# Side-chain changes in a minibinder against a Porphyromonas macacae protein

The target was the Zn-ribbon-containing, possibly RNA-binding protein and truncated derivatives, from Porphyromonas macacae.

Target sequence, which may be a single domain: MRRAEPQRLGDVLDEWLTNEPELHERLMEAKLLQILPTALGPFEKFIAKKYVRDGILYLRMHSAAARQQLMTIREELRQKLNEQVGVELLRDIDIR

Starting sequence of the 83-residue minibinder: HEEEEESAESSASARRALREKMRNFLRILRELFPGGGSEDDEEEIEELAELFVRTMRRRFRDKMSPAELEELLAEFEREARRR

Folding the sequences together gives this model.
């Protein structure tokens, strides 16, 4: 029986995806990257490159000053992103 | 007799199950990338679609003929590009 409304990325995915951990993880990484600009706020304009690998979010920044400021809230950012994604996806954020 | 009909029903059931997963995944991609996507979004969609195809190929390899499987997966890839 089809669900009454479309499945949300922050909600329960179809059960078959929980049995496909590689695909499930890549979907969650994609979700994280979609919400990242909002979570970064004013820092977003200083991001040159962003990607997730092995549970680490890598951020390369244009500005050393912005990098230093973002470093001070790195753990808060990690927790916020994991909460918004809905799973403990990130174990660390690597800012360069 | 009944075994042959169950095998044909099992293959038809596998095709229905694959199509359901294809529709579900396309819906997920639309929700994740709602349109007006950047070049980075298009690249990510392509990577996710390729991973989905690889996963479905592995999962359904023994459930239908190779020709049927590849035809369905090709339909999915075309639809994923057009979303």
């Amino acid at each position: 029986m089809r669900r009454a409304e479309p499945q949300r990325l922050g909600d329960v995915l179809d059960e078959w995806l929980t049995n496909e951990p590689e695909l499930h993880e890549r979907l969650m990484e994609a979700k994280l990257l979609q919400i990242l600009p909002t979570a970064l706020g004013p820092f977003e304009k200083f991001i040159a490159k962003k990607y997730v690998r092995d549970g680490i979010l890598y951020l390369r920044m244009h500005s050393a000053a912005a990098r230093q400021q973002l470093m001070t809230i790195r753990e808060e950012l990690r927790q916020k992103l994991n909460e918004q994604v809905g799973v403990e996806l990130l174990r660390d954020i690597d800012i360069r | 007799h009944e075994e042959e009909e169950e095998s044909a029903e099992s293959s038809a059931s596998a095709r229905r199950a694959l199509r359901e997963k294809m529709r579900n995944f396309l819906r997920i991609l639309r929700e994740l990338f709602p349109g007006g996507g950047s070049e980075d979004d298009e690249e990510e969609i392509e990577e996710l679609a390729e991973l989905f195809v690889r996963t479905m190929r592995r999962r359904f390899r023994d459930k239908m003929s190779p020709a049927e499987l590849e035809e369905l997966l090709a339909e999915f890839e075309r639809e994923a590009r057009r979303r």

All structures and binding outcomes here were computed, and none has been measured.

## Step 1: D41H/L51Q

In the D41H/L51Q variant, the predicted hold on the target was far weaker than in the starting design, which was retained. The binder's Asp41 had hydrogen-bonded to target Gln34, while Leu51, also on its second helix, lay against target Glu22, Leu23 and Arg26. The variant could not be placed reliably, so either the loss of the carboxylate or a polar amide replacing leucine could have been responsible.

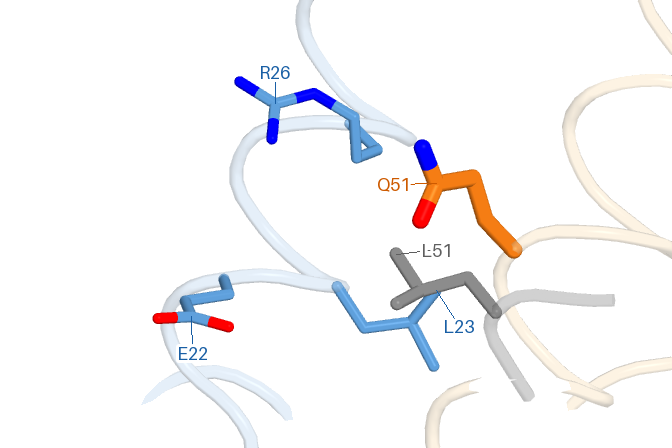
L51Q beside target Glu22, Leu23 and Arg26, with the old side chain gray, the new one orange and target residues blue. Only one of the repeated predictions is pictured each time, with dashes for its possible hydrogen bonds; a bond that most other predictions lack is treated as absent in the text.

## Step 2: E44L/S65P

E44L/S65P made the binder more potent in the prediction, and both changes were carried forward. Binder Glu44 had only grazed target Arg26 and Ala30, whereas leucine settled against Ala30, and binder Phe25 gained contact with target Trp16. Removing a charge from beside a nonpolar methyl group may have helped. Binder loop position 65 made no lasting contact as serine or proline, but an indirect benefit from stiffening the loop remained possible.

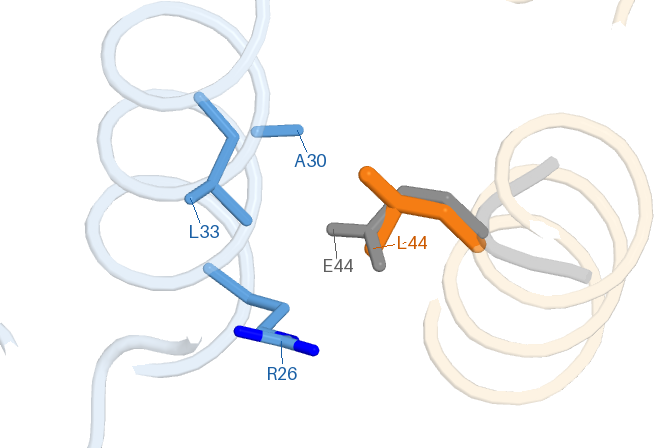
E44L with target Arg26, Ala30 and Leu33.

## Step 3: F25W/L32D

With F25W/L32D, modelled binding was far weaker than in the best design so far. On the binder's first helix, Trp25 kept the phenylalanine's contacts with target Trp16, Leu23 and Leu27 and added Leu17. Binder Leu32 had rested on target Lys31, but aspartate only brushed that region, and binder Thr55 and Met56 lost contact with target Leu23 and Trp16, respectively. The larger ring may have shifted the fit, or the carboxylate may have suited a packing site poorly.

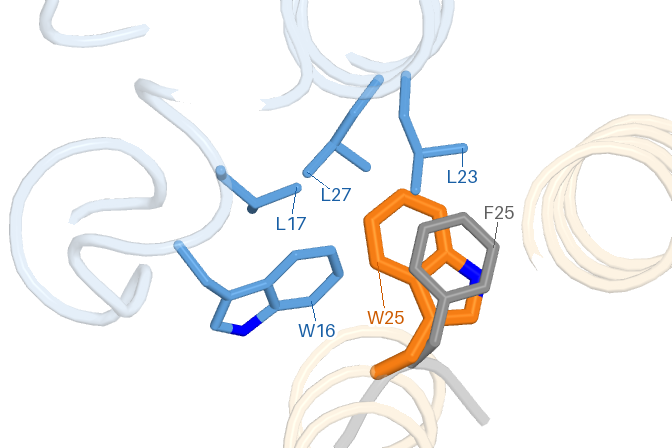
F25W among target Trp16, Leu17, Leu23 and Leu27.

## Step 4: F33R/M56I

The F33R/M56I variant was predicted to perform far worse against the target than the best design so far. Binder Phe33 had leaned on target Gln34, but arginine found no steady partner. Binder Met56 had packed against target Trp16, which the shorter, branched isoleucine hardly reached. The binder's Phe25 also left Trp16 and its Asp41 lost the hydrogen bond, losses apparently not offset by new contacts from binder Arg59 to target Glu20 and the Trp16 backbone.

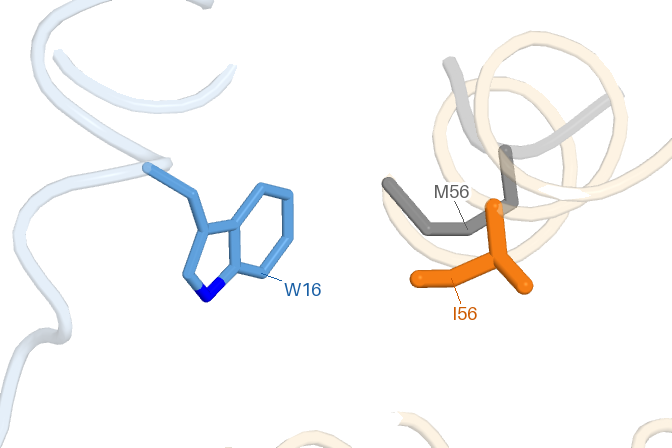
M56I next to target Trp16.

## Step 5: F52L/T55Y

Carrying F52L/T55Y, the binder was expected to bind far worse than the best design so far. On its second helix, Phe52 had met target Trp16, and Thr55 had sat against target Glu20 and Leu23. No dependable arrangement emerged for the variant. Removing an aromatic partner for the tryptophan and forcing a large ring into a threonine's space were both plausible causes.

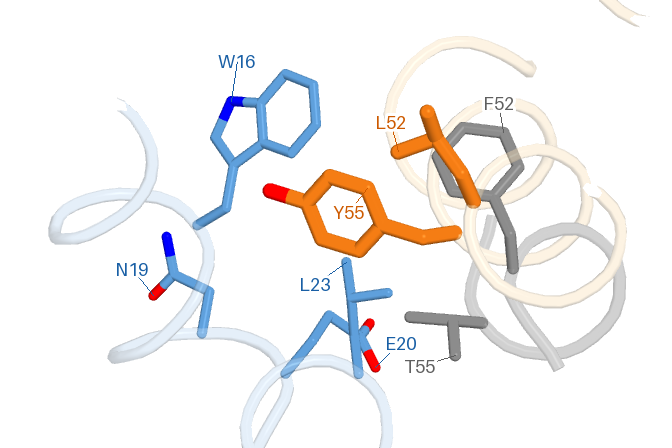
F52L and T55Y with target Trp16, Asn19, Glu20 and Leu23.

## Step 6: F25G/F33A

In the F25G/F33A variant, the computed grip on the target was far weaker than in the best design so far. The binder gave up the Phe25 ring that had covered target Trp16, Leu23 and Leu27, along with the Phe33 ring on target Gln34, and its placement became uncertain. The lost nonpolar surface probably mattered, and glycine may also have loosened the first helix.

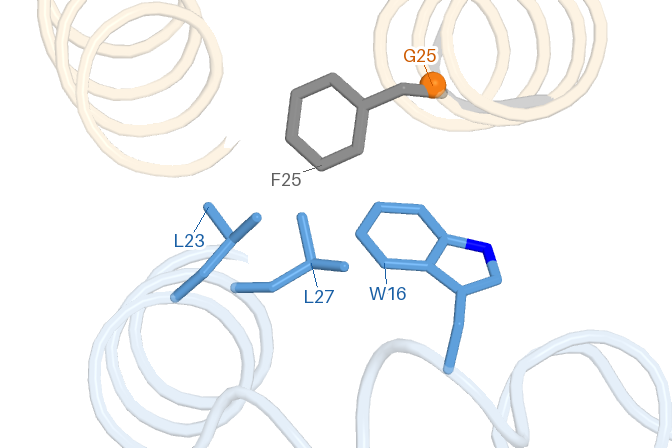
F25G, laid onto the earlier design's pose, with target Trp16, Leu23 and Leu27.

## Step 7: F33W/L48Y

F33W/L48Y left the binder with far lower predicted potency than the best design so far. Binder Leu48 had nestled against target Arg26 and Leu27, and binder Phe33 against target Gln34. Both replacements were bulkier and may have crowded the target helix, although there was no trustworthy model of the complex in which to check.

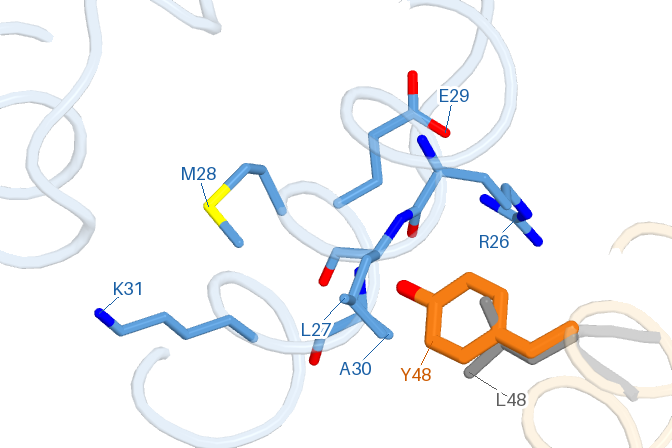
L48Y, superposed on the earlier design's pose, with target residues Arg26 through Lys31.

## Step 8: I28T/E47Q

With I28T/E47Q, the modelled association was weaker than in the best design so far. Binder Ile28 had touched target Leu9 and Leu27; threonine touched Leu13 and Leu27. Neutralizing binder Glu47 removed its salt bridge to target Arg26. Elsewhere, the binder's Asn24 gained packing on target Trp16 and its Arg54 paired with target Glu22, while its Lys21, Thr55 and Met56 lost contacts. A hydroxyl among leucines may have been costly, but the two changes were not separated.

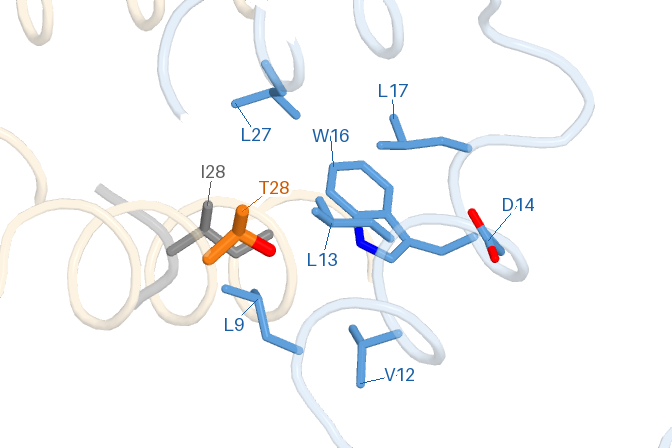
I28T with surrounding target residues, including Leu9, Leu13, Trp16 and Leu27.

## Step 9: L32S/D41Q

Against the target, L32S/D41Q fared far worse in the prediction than the best design so far. Binder Leu32 had packed against target Lys31, and binder Asp41 had hydrogen-bonded to target Gln34. Serine offers little surface to a lysine's hydrocarbon stem, and glutamine differs from aspartate in reach and charge. With no convincing bound structure, either explanation stayed tentative.

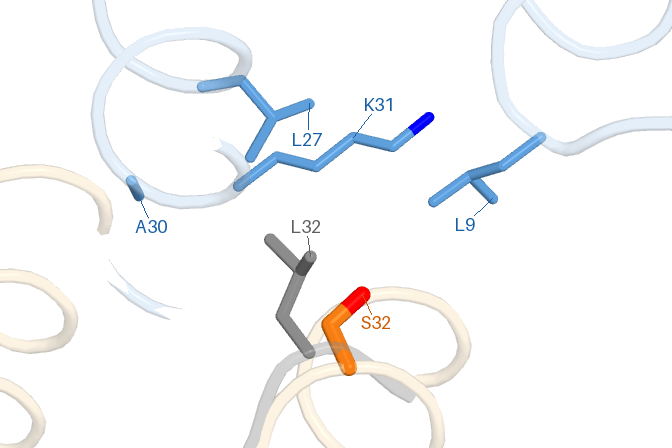
L32S, overlaid on the earlier design's pose, with target Leu9, Leu27, Ala30 and Lys31.

## Step 10: L32M/F33L

Carrying L32M/F33L, the binder was predicted to bind worse than the best design so far. Its Met32 kept the contact with target Lys31 and extended to Leu27 and Ala30. Its Leu33, however, did not reach target Gln34 as phenylalanine had, and binder Asp41 lost its hydrogen bond to that glutamine. Both replacements were nonpolar, which suggested that shape mattered here too.

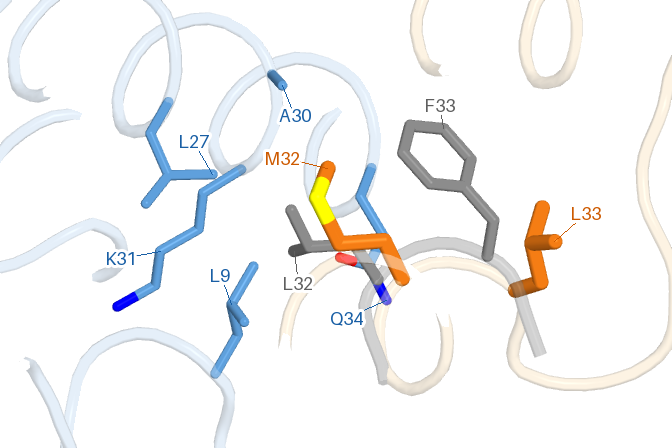
L32M and F33L with target Leu9, Leu27, Ala30, Lys31 and Gln34.

## Step 11: L44A/E47D

In the L44A/E47D variant, the predicted hold on the target was essentially unchanged, and the best design so far stayed in place. Both shortened binder side chains fell out of contact: Ala44 left target Ala30, and Asp47 made no salt bridge to target Arg26. Neither interaction therefore looked essential. The gain in step 2 may have owed less to leucine packing than to removing the binder's Glu44 or adding its Pro65.

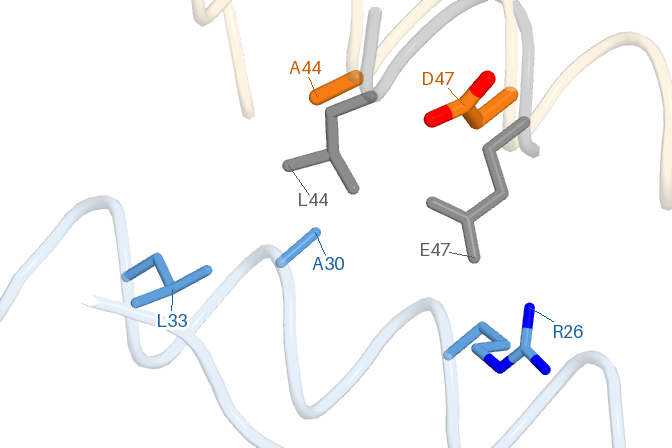
L44A and E47D with target Arg26, Ala30 and Leu33.

## Step 12: I28K/L48E

I28K/L48E rendered the binder far less potent, as modelled, than the best design so far. Binder Ile28 and Leu48 had converged on target Leu27 from different helices. The variant had no well-defined binding mode, plausibly because burying charged groups against a leucine strips away their water and offers little in return.

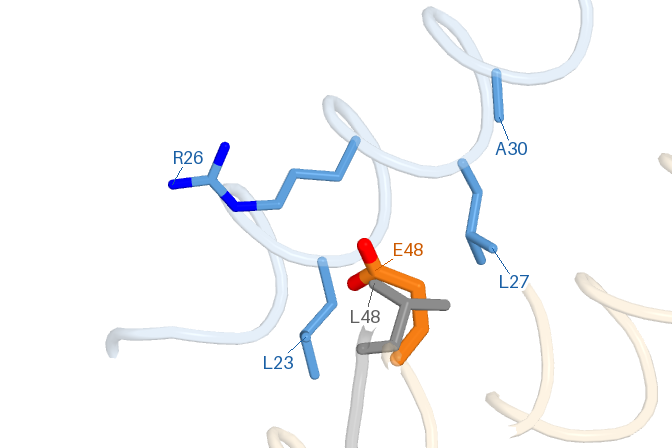
L48E with target Leu23, Arg26, Leu27 and Ala30.

## Step 13: E47D/T55M

With E47D/T55M, computed binding was far weaker than in the best design so far. Binder Asp47 again missed target Arg26, while binder Met55 kept the threonine's contacts with target Glu20 and Leu23 and added Glu22. The binder's first helix gained contacts with target Gln7, Val12 and Trp16, but its Lys21 and Met56 left Trp16 and its Asp41 left target Gln34. Since E47D had been tolerated alongside L44A, the likelier cause was the longer methionine displacing the binder.

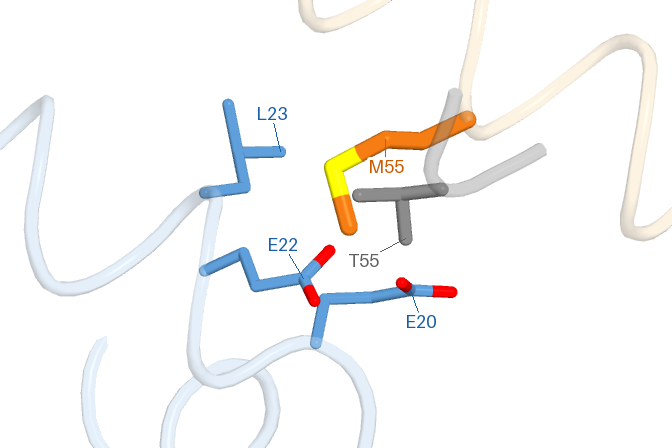
T55M with target Glu20, Glu22 and Leu23.

## Step 14: L32M/L48Y

The L32M/L48Y variant was computed to perform far worse than the best design so far. Binder Leu32 had lain on target Lys31, and binder Leu48 on target Arg26 and Leu27, but the new contacts could not be assigned with confidence. Both Tyr48 variants shared that uncertainty, whereas Met32 had allowed a defined complex in step 10. This pointed toward the tyrosine, though it was never tried alone.

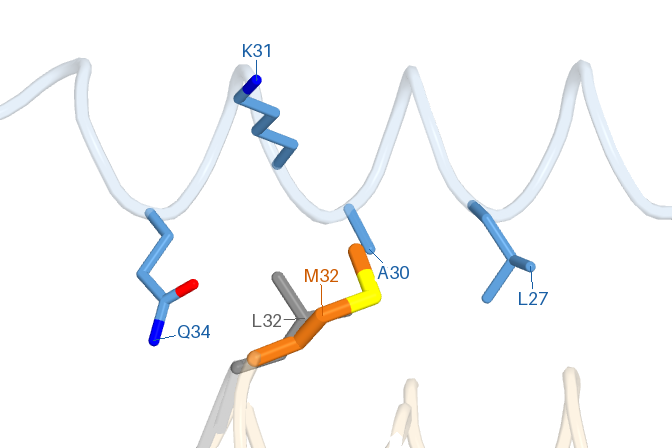
L32M with target Leu27, Ala30, Lys31 and Gln34.

## Step 15: F33Y/R59D

Carrying F33Y/R59D, the binder was expected to bind about as well as the best design so far, and the changes were not kept. Its Tyr33 preserved the ring contact with target Gln34. Binder Arg59 had formed a salt bridge with target Glu20, and aspartate put a like charge there instead. The binder's Phe25 also left target Trp16, and its Asp41 lost the hydrogen bond. These contacts did not explain the even outcome, though solvent may have screened the repulsion.

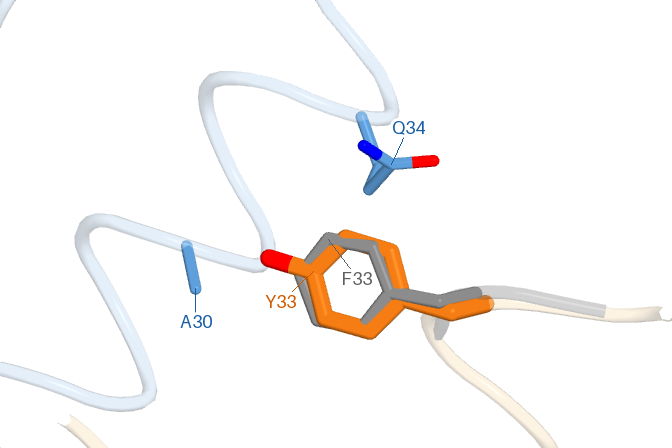
F33Y with target Ala30 and Gln34.

## Step 16: K21R/P34R

K21R/P34R raised the binder's predicted potency above that of the best design so far, and both changes were carried forward. Binder Arg21 lay against target Trp16 as lysine had, and its flat guanidinium group may have suited the indole ring better. Binder loop position 34 made no sustained contact before or after, and binder Thr55 lost its contact with target Leu23. The contacts did not establish which change helped.

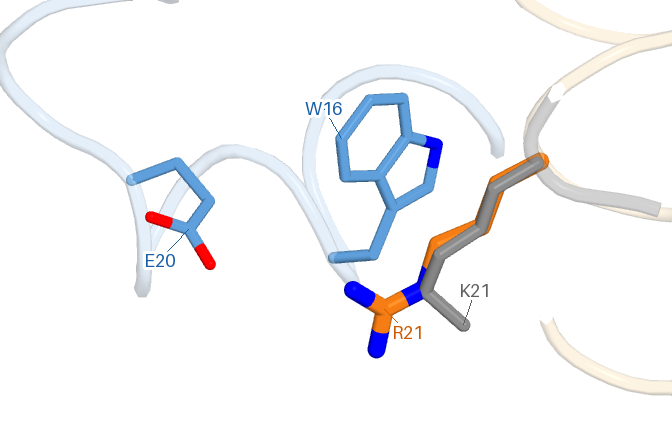
K21R with target Trp16 and Glu20.

## Step 17: N24S/G36S

In the N24S/G36S variant, the modelled hold was about as strong as in the best design so far, which was retained. Binder Asn24 had hydrogen-bonded to target Trp16, while the shorter serine only skimmed target Asp14 and Trp16. Binder loop position 36 had no steady partner in either form. The hydrogen bond appeared dispensable, perhaps because water could replace it.

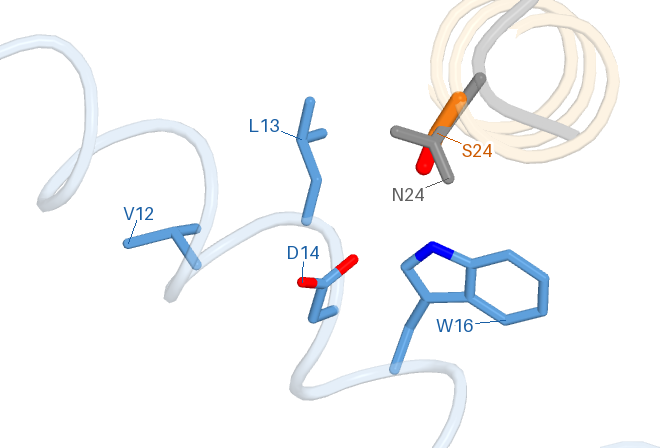
N24S with target Val12, Leu13, Asp14 and Trp16.

## Step 18: F52W/R54V

Against the target, F52W/R54V was predicted to perform far worse than the best design so far. Binder Phe52 had contacted both target Trp16 and Leu23, but tryptophan kept only Trp16, and binder Asn24 lost its hydrogen bond. Binder Arg54 had scarcely reached target Glu22, and valine made no steady contact. The larger ring may have fitted poorly, or the branched valine may have destabilized the second helix.

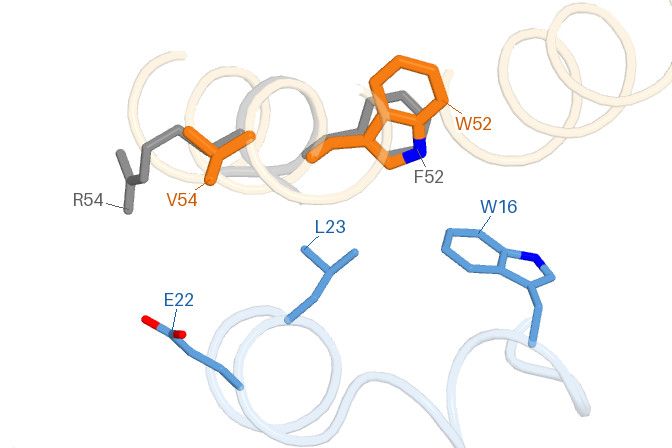
F52W and R54V with target Trp16, Glu22 and Leu23.

## The resulting design: K21R/P34R/E44L/S65P

The best design overall came from step 16 and included the changes from step 2. It was predicted to bind better than the start, with a confidently modelled interface.

Final sequence: HEEEEESAESSASARRALRERMRNFLRILRELFRGGGSEDDEELIEELAELFVRTMRRRFRDKMPPAELEELLAEFEREARRR

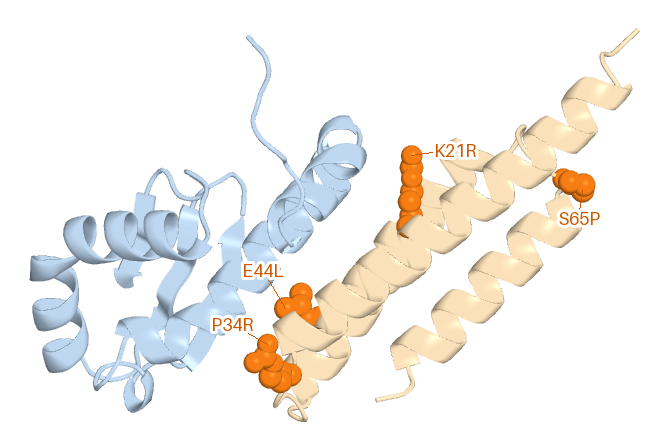
The whole final complex, with the target pale blue, the binder pale orange and the side chains changed by K21R/P34R/E44L/S65P as orange spheres.

## What this target wants from a binder

The predictions favored a closely fitted nonpolar face over target Trp16, Leu23 and Leu27. The binder supplied it with phenylalanines at 25 and 52, isoleucine at 28 and leucines at 48 and 51, while its Arg21 and Met56 also lay against the tryptophan. Toward target Ala30, Lys31 and Gln34, the preferred binder residues were leucine at 32 and phenylalanine or tyrosine at 33, with uncharged leucine or alanine at 44. Compact threonine was favored at binder position 55, beside target Glu20.

Several polar contacts looked more negotiable, as those of binder Asn24, Asp41, Glu47 and Arg59 were each lost in a variant with little predicted cost. Because changes came in pairs, these individual preferences remained inferences. Taken together, the predictions argued against placing charged or polar groups in the nonpolar face, stripping away its rings, or enlarging binder positions 25, 48, 52 and 55, even where a larger side chain touched more of the target.